Scientist: The target is the universal stress protein UspA-like protein, with this sequence: MTQQLLVPMDDSALARSALEHALTAFDEVAVTVVHVVDDLEVAYGGGAPGVADGEPDFFADVRTIADEHDATVETAVIEGAPADAIVEHVRTEPVDGIVMGSEGRSGVSRVLLGSVAEAVARRSPVPVTIVPADDRGTGES

The starting minibinder is: EKSDSIIIRWPDKENGGENQFIRLVPKDEDINKVEPWPGFEKYFKNLKEISLEELKELIKKQKGAPLTLQTAKYLFSKGYKIVKNQ

Predicted starting complex, target first:
Amino acid sequence: MTQQLLVPMDDSALARSALEHALTAFDEVAVTVVHVVDDLEVAYGGGAPGVADGEPDFFADVRTIADEHDATVETAVIEGAPADAIVEHVRTEPVDGIVMGSEGRSGVSRVLLGSVAEAVARRSPVPVTIVPADDRGTGES
Amino acid sequence: EKSDSIIIRWPDKENGGENQFIRLVPKDEDINKVEPWPGFEKYFKNLKEISLEELKELIKKQKGAPLTLQTAKYLFSKGYKIVKNQ
């Protein structure tokens, strides 16, 4: 039975680590990568920075990671306050689990849980897997 | 080596309880030294190692149980163990 995974994504190593986990830990999954664009950013910018032609530039990295795992992932951009938008998406779509990074864009230590990850972990109607940073593997094998 | 934890949380609404949490930590990790994540300190105070069979029983009725179990099985094969708040 194919399980539906949601992976919240931004331009961070932590979010990429979450995607790597999603693609390696499961045999029969459909992965959807979502980026949340804050309503305030959309309203002021007429188009969110870094979201050209309806998708963020880092979705190219997402496809590269998927290709490396012989996987296909769906990508989506949704609007709203990040935690609210993620939880609402899970409530209205066929999502069986969330895999996300422990911290987004701050670059702080791997023990710091971001406010989005905390809120999603408290509120989600489905299991949430939170993946810490793997900075020891950056650029080396 | 990877020495960090993975946290898995699931709702336990069907048992009338609050959210449940486990961590997957390297098998060599001293569970008394596992650092709490900010905001989750109360869920990681009195950690106990549990088996994969114990995890299967804990999650058998929850939505997404196959995903939780697959994650745990995968990490077990990579030298991790499961710890849970008592």
């Amino acid at each position: 039975m194919t399980q539906q995974l949601l992976v919240p994504m931004d331009d961070s190593a932590l979010a990429r680590s979450a995607l790597e986990h999603a693609l390696t830990a499961f045999d029969e999954v459909a992965v959807t990568v979502v980026h949340v664009v804050d309503d305030l950013e959309v309203a002021y910018g007429g188009g969110a920075p870094g979201v050209a032609d309806g998708e963020p530039d880092f979705f190219a990295d997402v496809r590269t990671i998927a290709d490396e795992h012989d996987a296909t992932v769906e990508t989506a951009v949704i609007e709203g306050a990040p935690a609210d938008a993620i939880v609402e998406h899970v409530r209205t779509e066929p999502v069986d689990g969330i895999v996300m990074g422990s911290e987004g864009r701050s670059g702080v230590s791997r023990v710091l849980l971001g406010s989005v990850a905390e809120a999603v972990a408290r509120r989600s109607p489905v299991p949430v897997t939170i993946v810490p940073a793997d900075d020891r593997g950056t650029g080396e094998s | 080596e990877k020495s960090d934890s993975i946290i898995i949380r699931w709702p336990d609404k069907e048992n009338g309880g609050e959210n449940q949490f486990i961590r997957l930590v390297p098998k060599d990790e001293d569970i008394n030294k596992v650092e709490p994540w900010p905001g989750f300190e109360k869920y990681f105070k009195n950690l106990k190692e549990i088996s994969l069979e114990e995890l299967k029983e804990l999650i058998k009725k929850q939505k997404g149980a196959p995903l939780t179990l697959q994650t745990a099985k995968y990490l077990f094969s990579k030298g991790y163990k499961i710890v849970k708040n008592q």

All structures and binding outcomes here are computed predictions, with no experiment behind them.

In the binder, Phe40 rests against target Glu118, and Gln62 grazes target Pro127. Up, down, or flat: how does Phe40Leu + Gln62Phe affect binding?

Colleague: Predicted binding goes far down, so the start remains the parent. The design has no reliable pose. Leucine may cover less surface than the ring it replaces, but either loop substitution could be responsible.

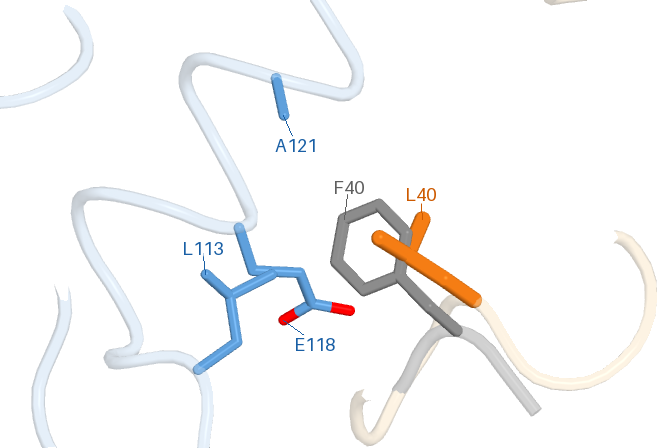
Phe40Leu near target Leu113, Glu118 and Ala121, with the old side chain gray, the new one orange and target residues blue. Throughout, dashed lines are the polar contacts of just the one model drawn; the text follows the consensus of the predictions, so the two can differ.

Scientist: Binder Ile8 brushes target Val128 and Thr129, while binder Lys63 contacts target Val126 and hydrogen-bonds to the Val95 backbone. Does Ile8Lys + Gln62Gly + Lys63Tyr damage binding?

Colleague: It does; modelled binding suffers, and the parent stays. Placement is uncertain, though adding charge to the first strand or losing the lysine's hydrogen bond might contribute.

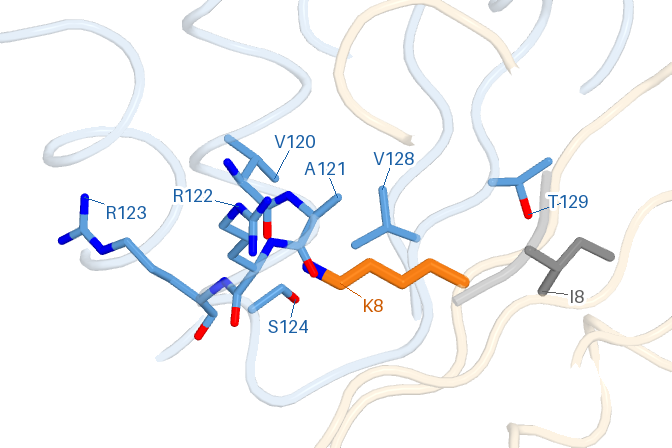
Ile8Lys, overlaid on the parent's pose, near target Val128 and Thr129.

Scientist: Binder loop residues Glu35 and Pro38 make no consistent target contact. With Glu35Trp + Pro38Ile, would binding get stronger?

Colleague: No, it is predicted to weaken sharply, so neither is kept. No dependable pose emerges, and the contacts don't explain the loss.

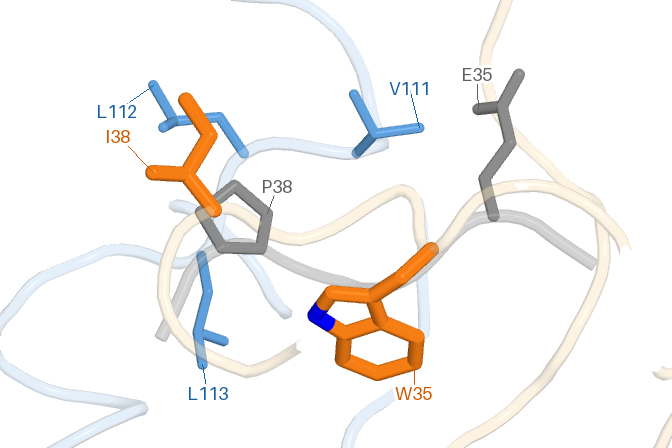
Glu35Trp + Pro38Ile, overlaid on the parent's pose, near target Val111, Leu112 and Leu113.

Scientist: Binder Glu1 has no stable contact, while Leu67, in the second helix, nestles among target Gln3, Leu5, Phe26 and Asp96. Rate Glu1Ala + Leu67Lys: helps, hurts, or neutral?

Colleague: It hurts in the prediction, and the parent stays. The pose is unresolved, but a charged lysine plausibly suits the greasy patch at target Leu5 and Phe26 poorly.

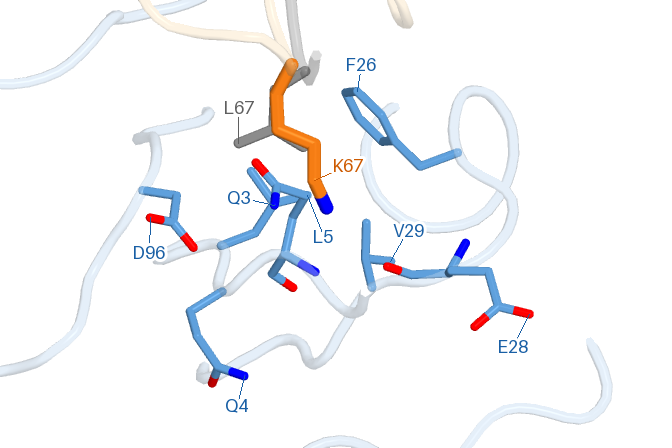
Leu67Lys, overlaid on the parent's pose, near target Gln3, Leu5, Phe26 and Asp96.

Scientist: Binder loop residue Asp4 lies against target Pro132. Does Asp4Ser send binding up, down, or leave it flat?

Colleague: Far down, as computed, so aspartate stays. Its size or charge may matter, but without a trustworthy pose the contacts can't explain so large a drop.

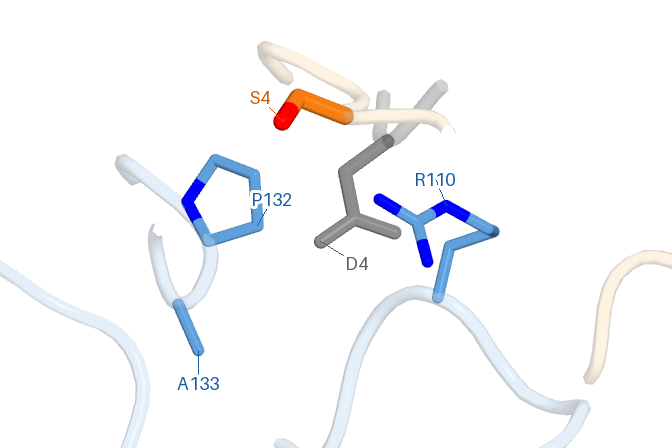
Asp4Ser near target Arg110, Pro132 and Ala133.

Scientist: Binder Arg9, in the first strand, hydrogen-bonds to the backbones of target Ala121, Arg122, Ser124 and Val126, and its own backbone pairs with target Val128. Assess whether Asp4Met + Arg9Tyr damages binding.

Colleague: It does; predicted binding suffers badly, and both are discarded. There is no reliable pose. Arginine appears to cap the carbonyls at a target helix's end, which tyrosine could hardly reproduce, although losing Asp4 may also contribute.

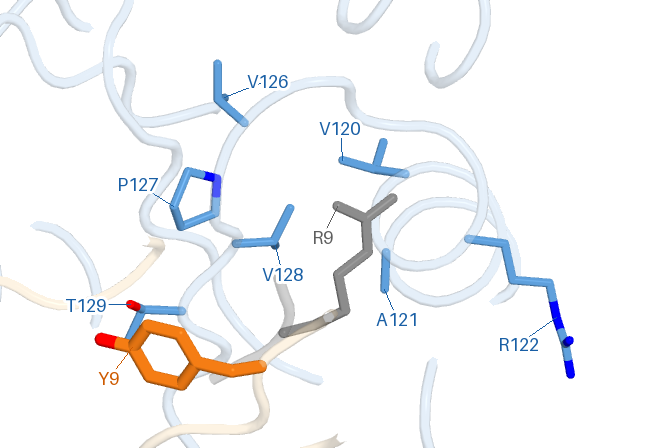
Arg9Tyr, overlaid on the parent's pose, near target Ala121, Arg122, Val126 and Val128.

Scientist: Back to binder Phe40, beside target Glu118. Would Phe40Trp alone make binding stronger?

Colleague: No, it is expected to weaken greatly, so phenylalanine stays. The model can't place this design confidently. Tryptophan may be too bulky, and the leucine design also fits a preference for phenylalanine's shape.

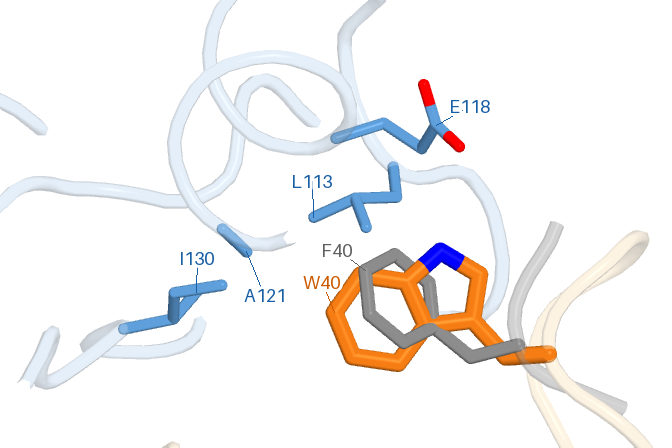
Phe40Trp near target Leu113, Glu118, Ala121 and Ile130.

Scientist: Binder Ile6, in the first strand, skims target His21, Thr129, Ile130 and Pro132. Does Glu1Ser + Ile6Tyr help, hurt, or do neither?

Colleague: It hurts predicted binding severely, and the parent stays. With no dependable pose, the contacts offer no explanation, and neither substitution can be singled out.

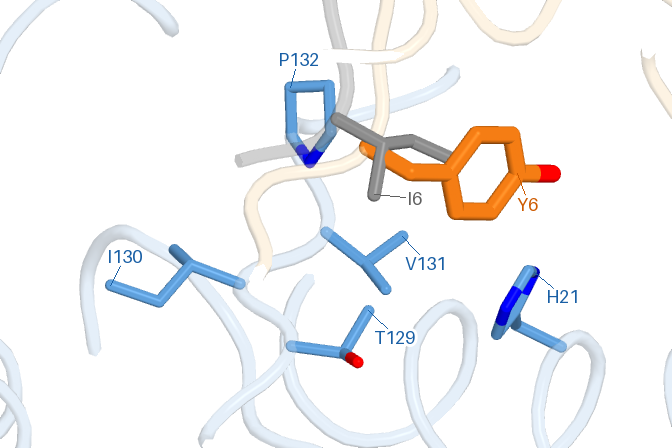
Ile6Tyr, overlaid on the parent's pose, near target His21, Val131 and Pro132.

Scientist: Glu1Ser + Arg9Lys replaces the arginine bonded to the target's backbone while keeping its charge. Up, down, or flat?

Colleague: Far down in the prediction, with placement uncertain and the parent unchanged. Lysine probably can't match the spread of hydrogen bonds from arginine's guanidinium group, though Glu1Ser clouds the comparison.

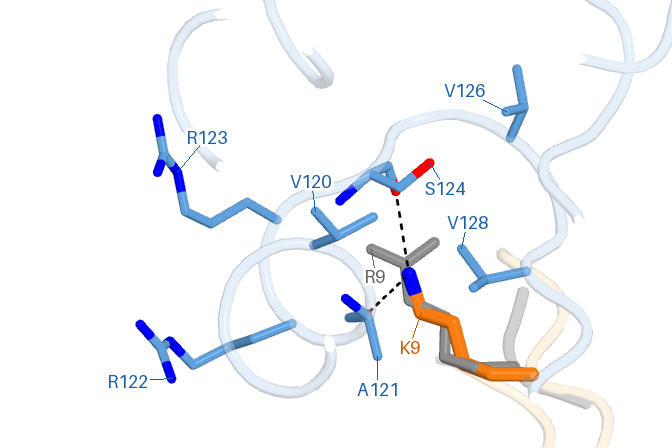
Arg9Lys near target Ala121, Arg122, Ser124 and Val126.

Scientist: Binder Thr68, in the second helix, only just reaches target Pro127, and binder Ile6 has those light contacts. Assess whether Ile6Tyr + Thr68Tyr damages binding.

Colleague: It doesn't; predicted binding improves, and this becomes the parent. Tyr6 lies against target His21, Val131 and Pro132, Tyr68 rests on target Pro127, and binder Thr71 gains a hydrogen bond to target His21. The larger side chains may fill loose spots. Since Ile6Tyr fared badly alongside Glu1Ser, the accompanying substitution evidently matters.

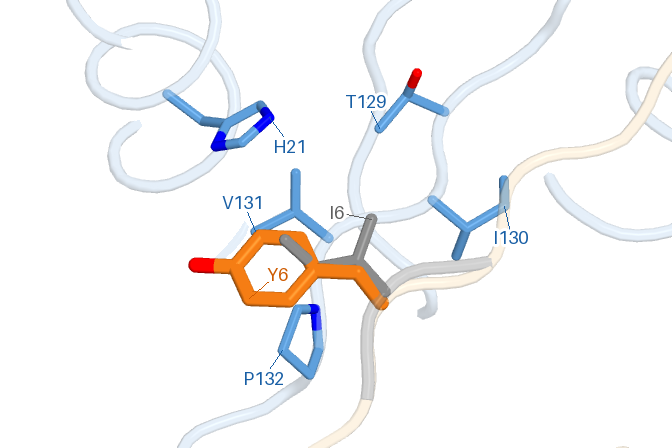
Ile6Tyr near target His21, Val131 and Pro132.

Scientist: Now binder Trp37 contacts target Ser102 and Ile130, while binder Glu1 and Pro66 graze target Arg136 and Gln3, respectively. With Glu1Ser + Trp37Ile + Pro66Asn, would binding get stronger?

Colleague: Yes, it is predicted to, and all three carry forward. Ile37 settles against target Leu113, Ser1 has no consistent contact, and Asn66 still just brushes target Gln3. A compact hydrophobic residue may fit that target loop better, but its contribution isn't isolated.

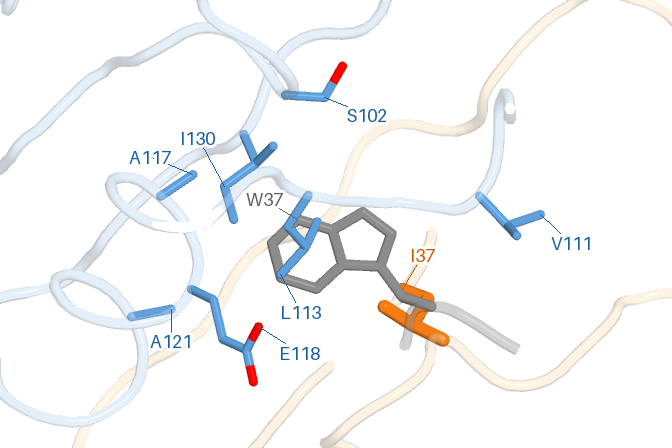
Trp37Ile near target Ser102, Leu113 and Ile130.

Scientist: Binder Pro38 now touches target Leu112, and binder Thr71 contacts target Phe26 besides bonding to His21. Rate Pro38Gly + Thr71Glu.

Colleague: It helps in the model, giving a new parent. Gly38 and binder Pro36 form backbone hydrogen bonds with target Val111, and binder Glu41 gains a salt bridge to target Arg110. Glu71 hydrogen-bonds to target His21 and Thr129, although binder Gln70 and Tyr74 lose contact with target Phe26 and His21, respectively. Glycine supplies the backbone NH that proline lacks, and glutamate reaches farther than threonine, so either could contribute.

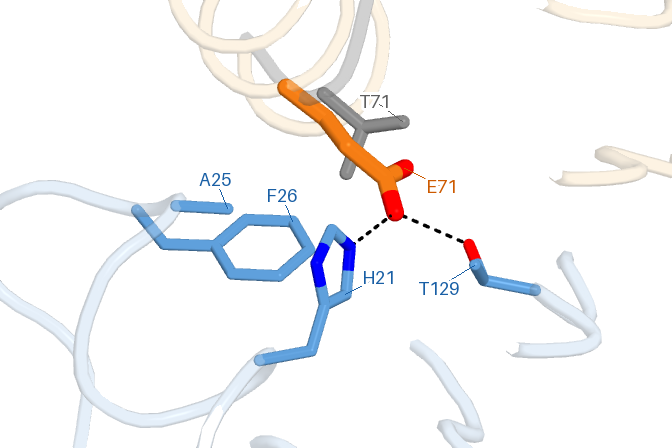
Thr71Glu near target His21, Phe26 and Thr129.

Scientist: Binder Tyr68 rests on target Pro127. Up, down, or flat for Tyr68Met?

Colleague: Up, as computed, and methionine joins the parent. It keeps the contact with target Pro127, while binder Lys63 regains contact with target Val126. A flexible nonpolar chain may fit there more easily than a rigid ring.

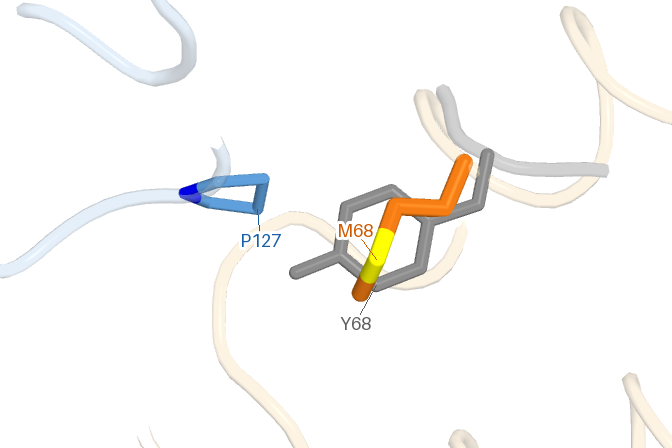
Tyr68Met beside target Pro127.

Scientist: Binder Tyr6 touches target His21, Val131 and Pro132, and binder Leu67 still sits by target Leu5 and Phe26. Does Tyr6Lys + Leu67Trp damage binding?

Colleague: It does; predicted binding suffers, so the parent stays. Trp67 adds contacts with target Gly97 and Pro127 and a hydrogen bond to the Asp96 backbone. However, Lys6 misses target Pro132, and binder Ile7 loses its packing against target Ile130. Looser strand packing may outweigh the gains, or tryptophan may crowd its site.

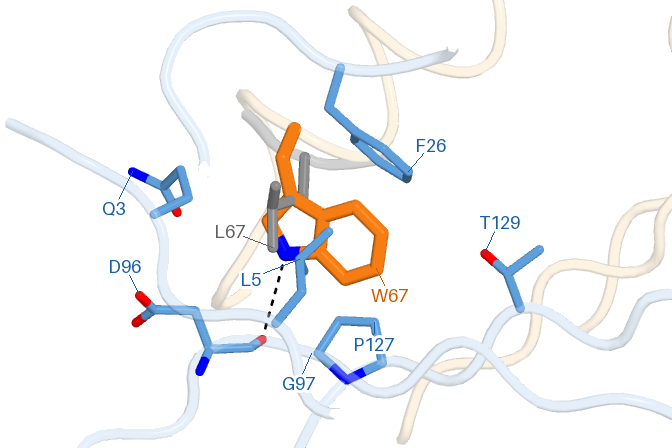
Leu67Trp near target Leu5, Phe26, Asp96, Gly97 and Pro127.

Scientist: Binder Glu35 now lies along target Ser109 and Arg110, and binder Gln70 hydrogen-bonds to the backbone of target Asp27. Would Glu35Met + Gln70Val strengthen binding?

Colleague: No, predicted binding stays about the same, and the parent is retained. Met35 also reaches target Val111, while Val70 trades the hydrogen bond for contact with target Phe26 and Asp27. Added packing may simply offset lost polar interactions.

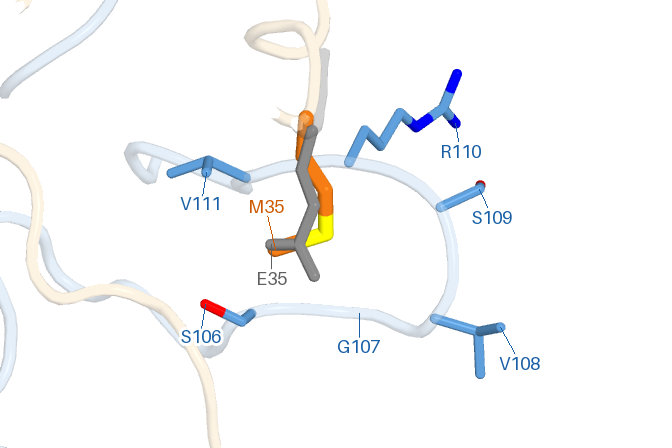
Glu35Met near target Ser109, Arg110 and Val111.

Scientist: Binder Pro11 meets target Pro125, binder Phe40 now touches target Leu113, Glu118 and Arg122, and binder Gln70 has that hydrogen bond. Rate Pro11Thr + Phe40Ile + Gln70Glu.

Colleague: It hurts modelled binding, so none is kept. Thr11 merely grazes target Ser124, Ile40 retains only target Leu113, and Glu70 keeps its bond but brings negative charge near target Asp27. Binder Trp10 loses target Pro127 and binder Pro36 loses its bond to target Val111, though binder Asp4 gains a salt bridge to target Arg136. Both reduced packing and repulsion are plausible causes.

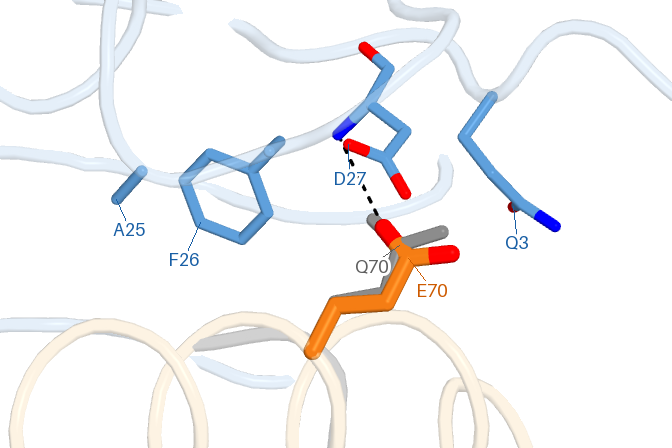
Gln70Glu near target Phe26 and Asp27.

Scientist: Which design is best overall?

Colleague: The parent that acquired Met68, which is predicted to bind far better than the start. Relative to the start, it carries Glu1Ser + Ile6Tyr + Trp37Ile + Pro38Gly + Pro66Asn + Thr68Met + Thr71Glu.

Its sequence is: SKSDSYIIRWPDKENGGENQFIRLVPKDEDINKVEPIGGFEKYFKNLKEISLEELKELIKKQKGANLMLQEAKYLFSKGYKIVKNQ

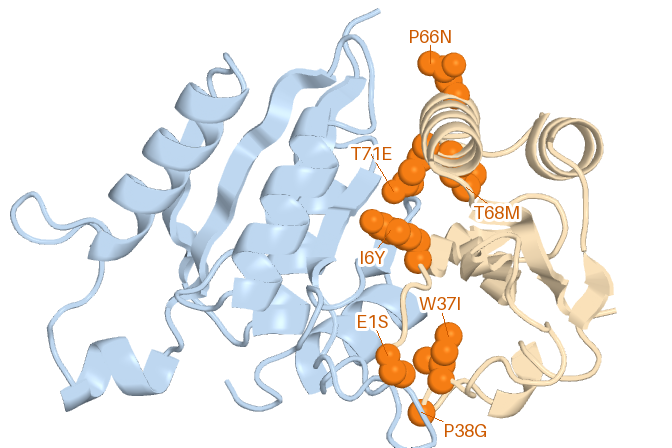
The final complex, with the target pale blue, the binder pale orange and side chains that differ from the start as orange spheres.

Scientist: What does this target want from a binder?

Colleague: The predictions favor a strand whose backbone pairs with target Val128 and Ile130. That binder strand carries arginine at 9 to bond with the target's helix end, tyrosine at 6 against target His21 and Pro132, and nonpolar packing from Ile7, Trp10 and Pro11.

In the binder's loop, they favor a compact hydrophobic residue at 37 and phenylalanine at 40 around target Leu113, with glycine at 38 pairing with target Val111. In its second helix, they favor leucine at 67 by target Leu5 and Phe26, methionine at 68 on target Pro127, and glutamate at 71 reaching target His21 and Thr129.

They disfavor replacing binder Asp4, Arg9 or Phe40, putting lysine at 6, 8 or 67, and placing negative charge beside target Asp27. Only Asp4Ser, Phe40Trp and Tyr68Met are assessed alone, so the other preferences are inferred from combined substitutions and modelled contacts.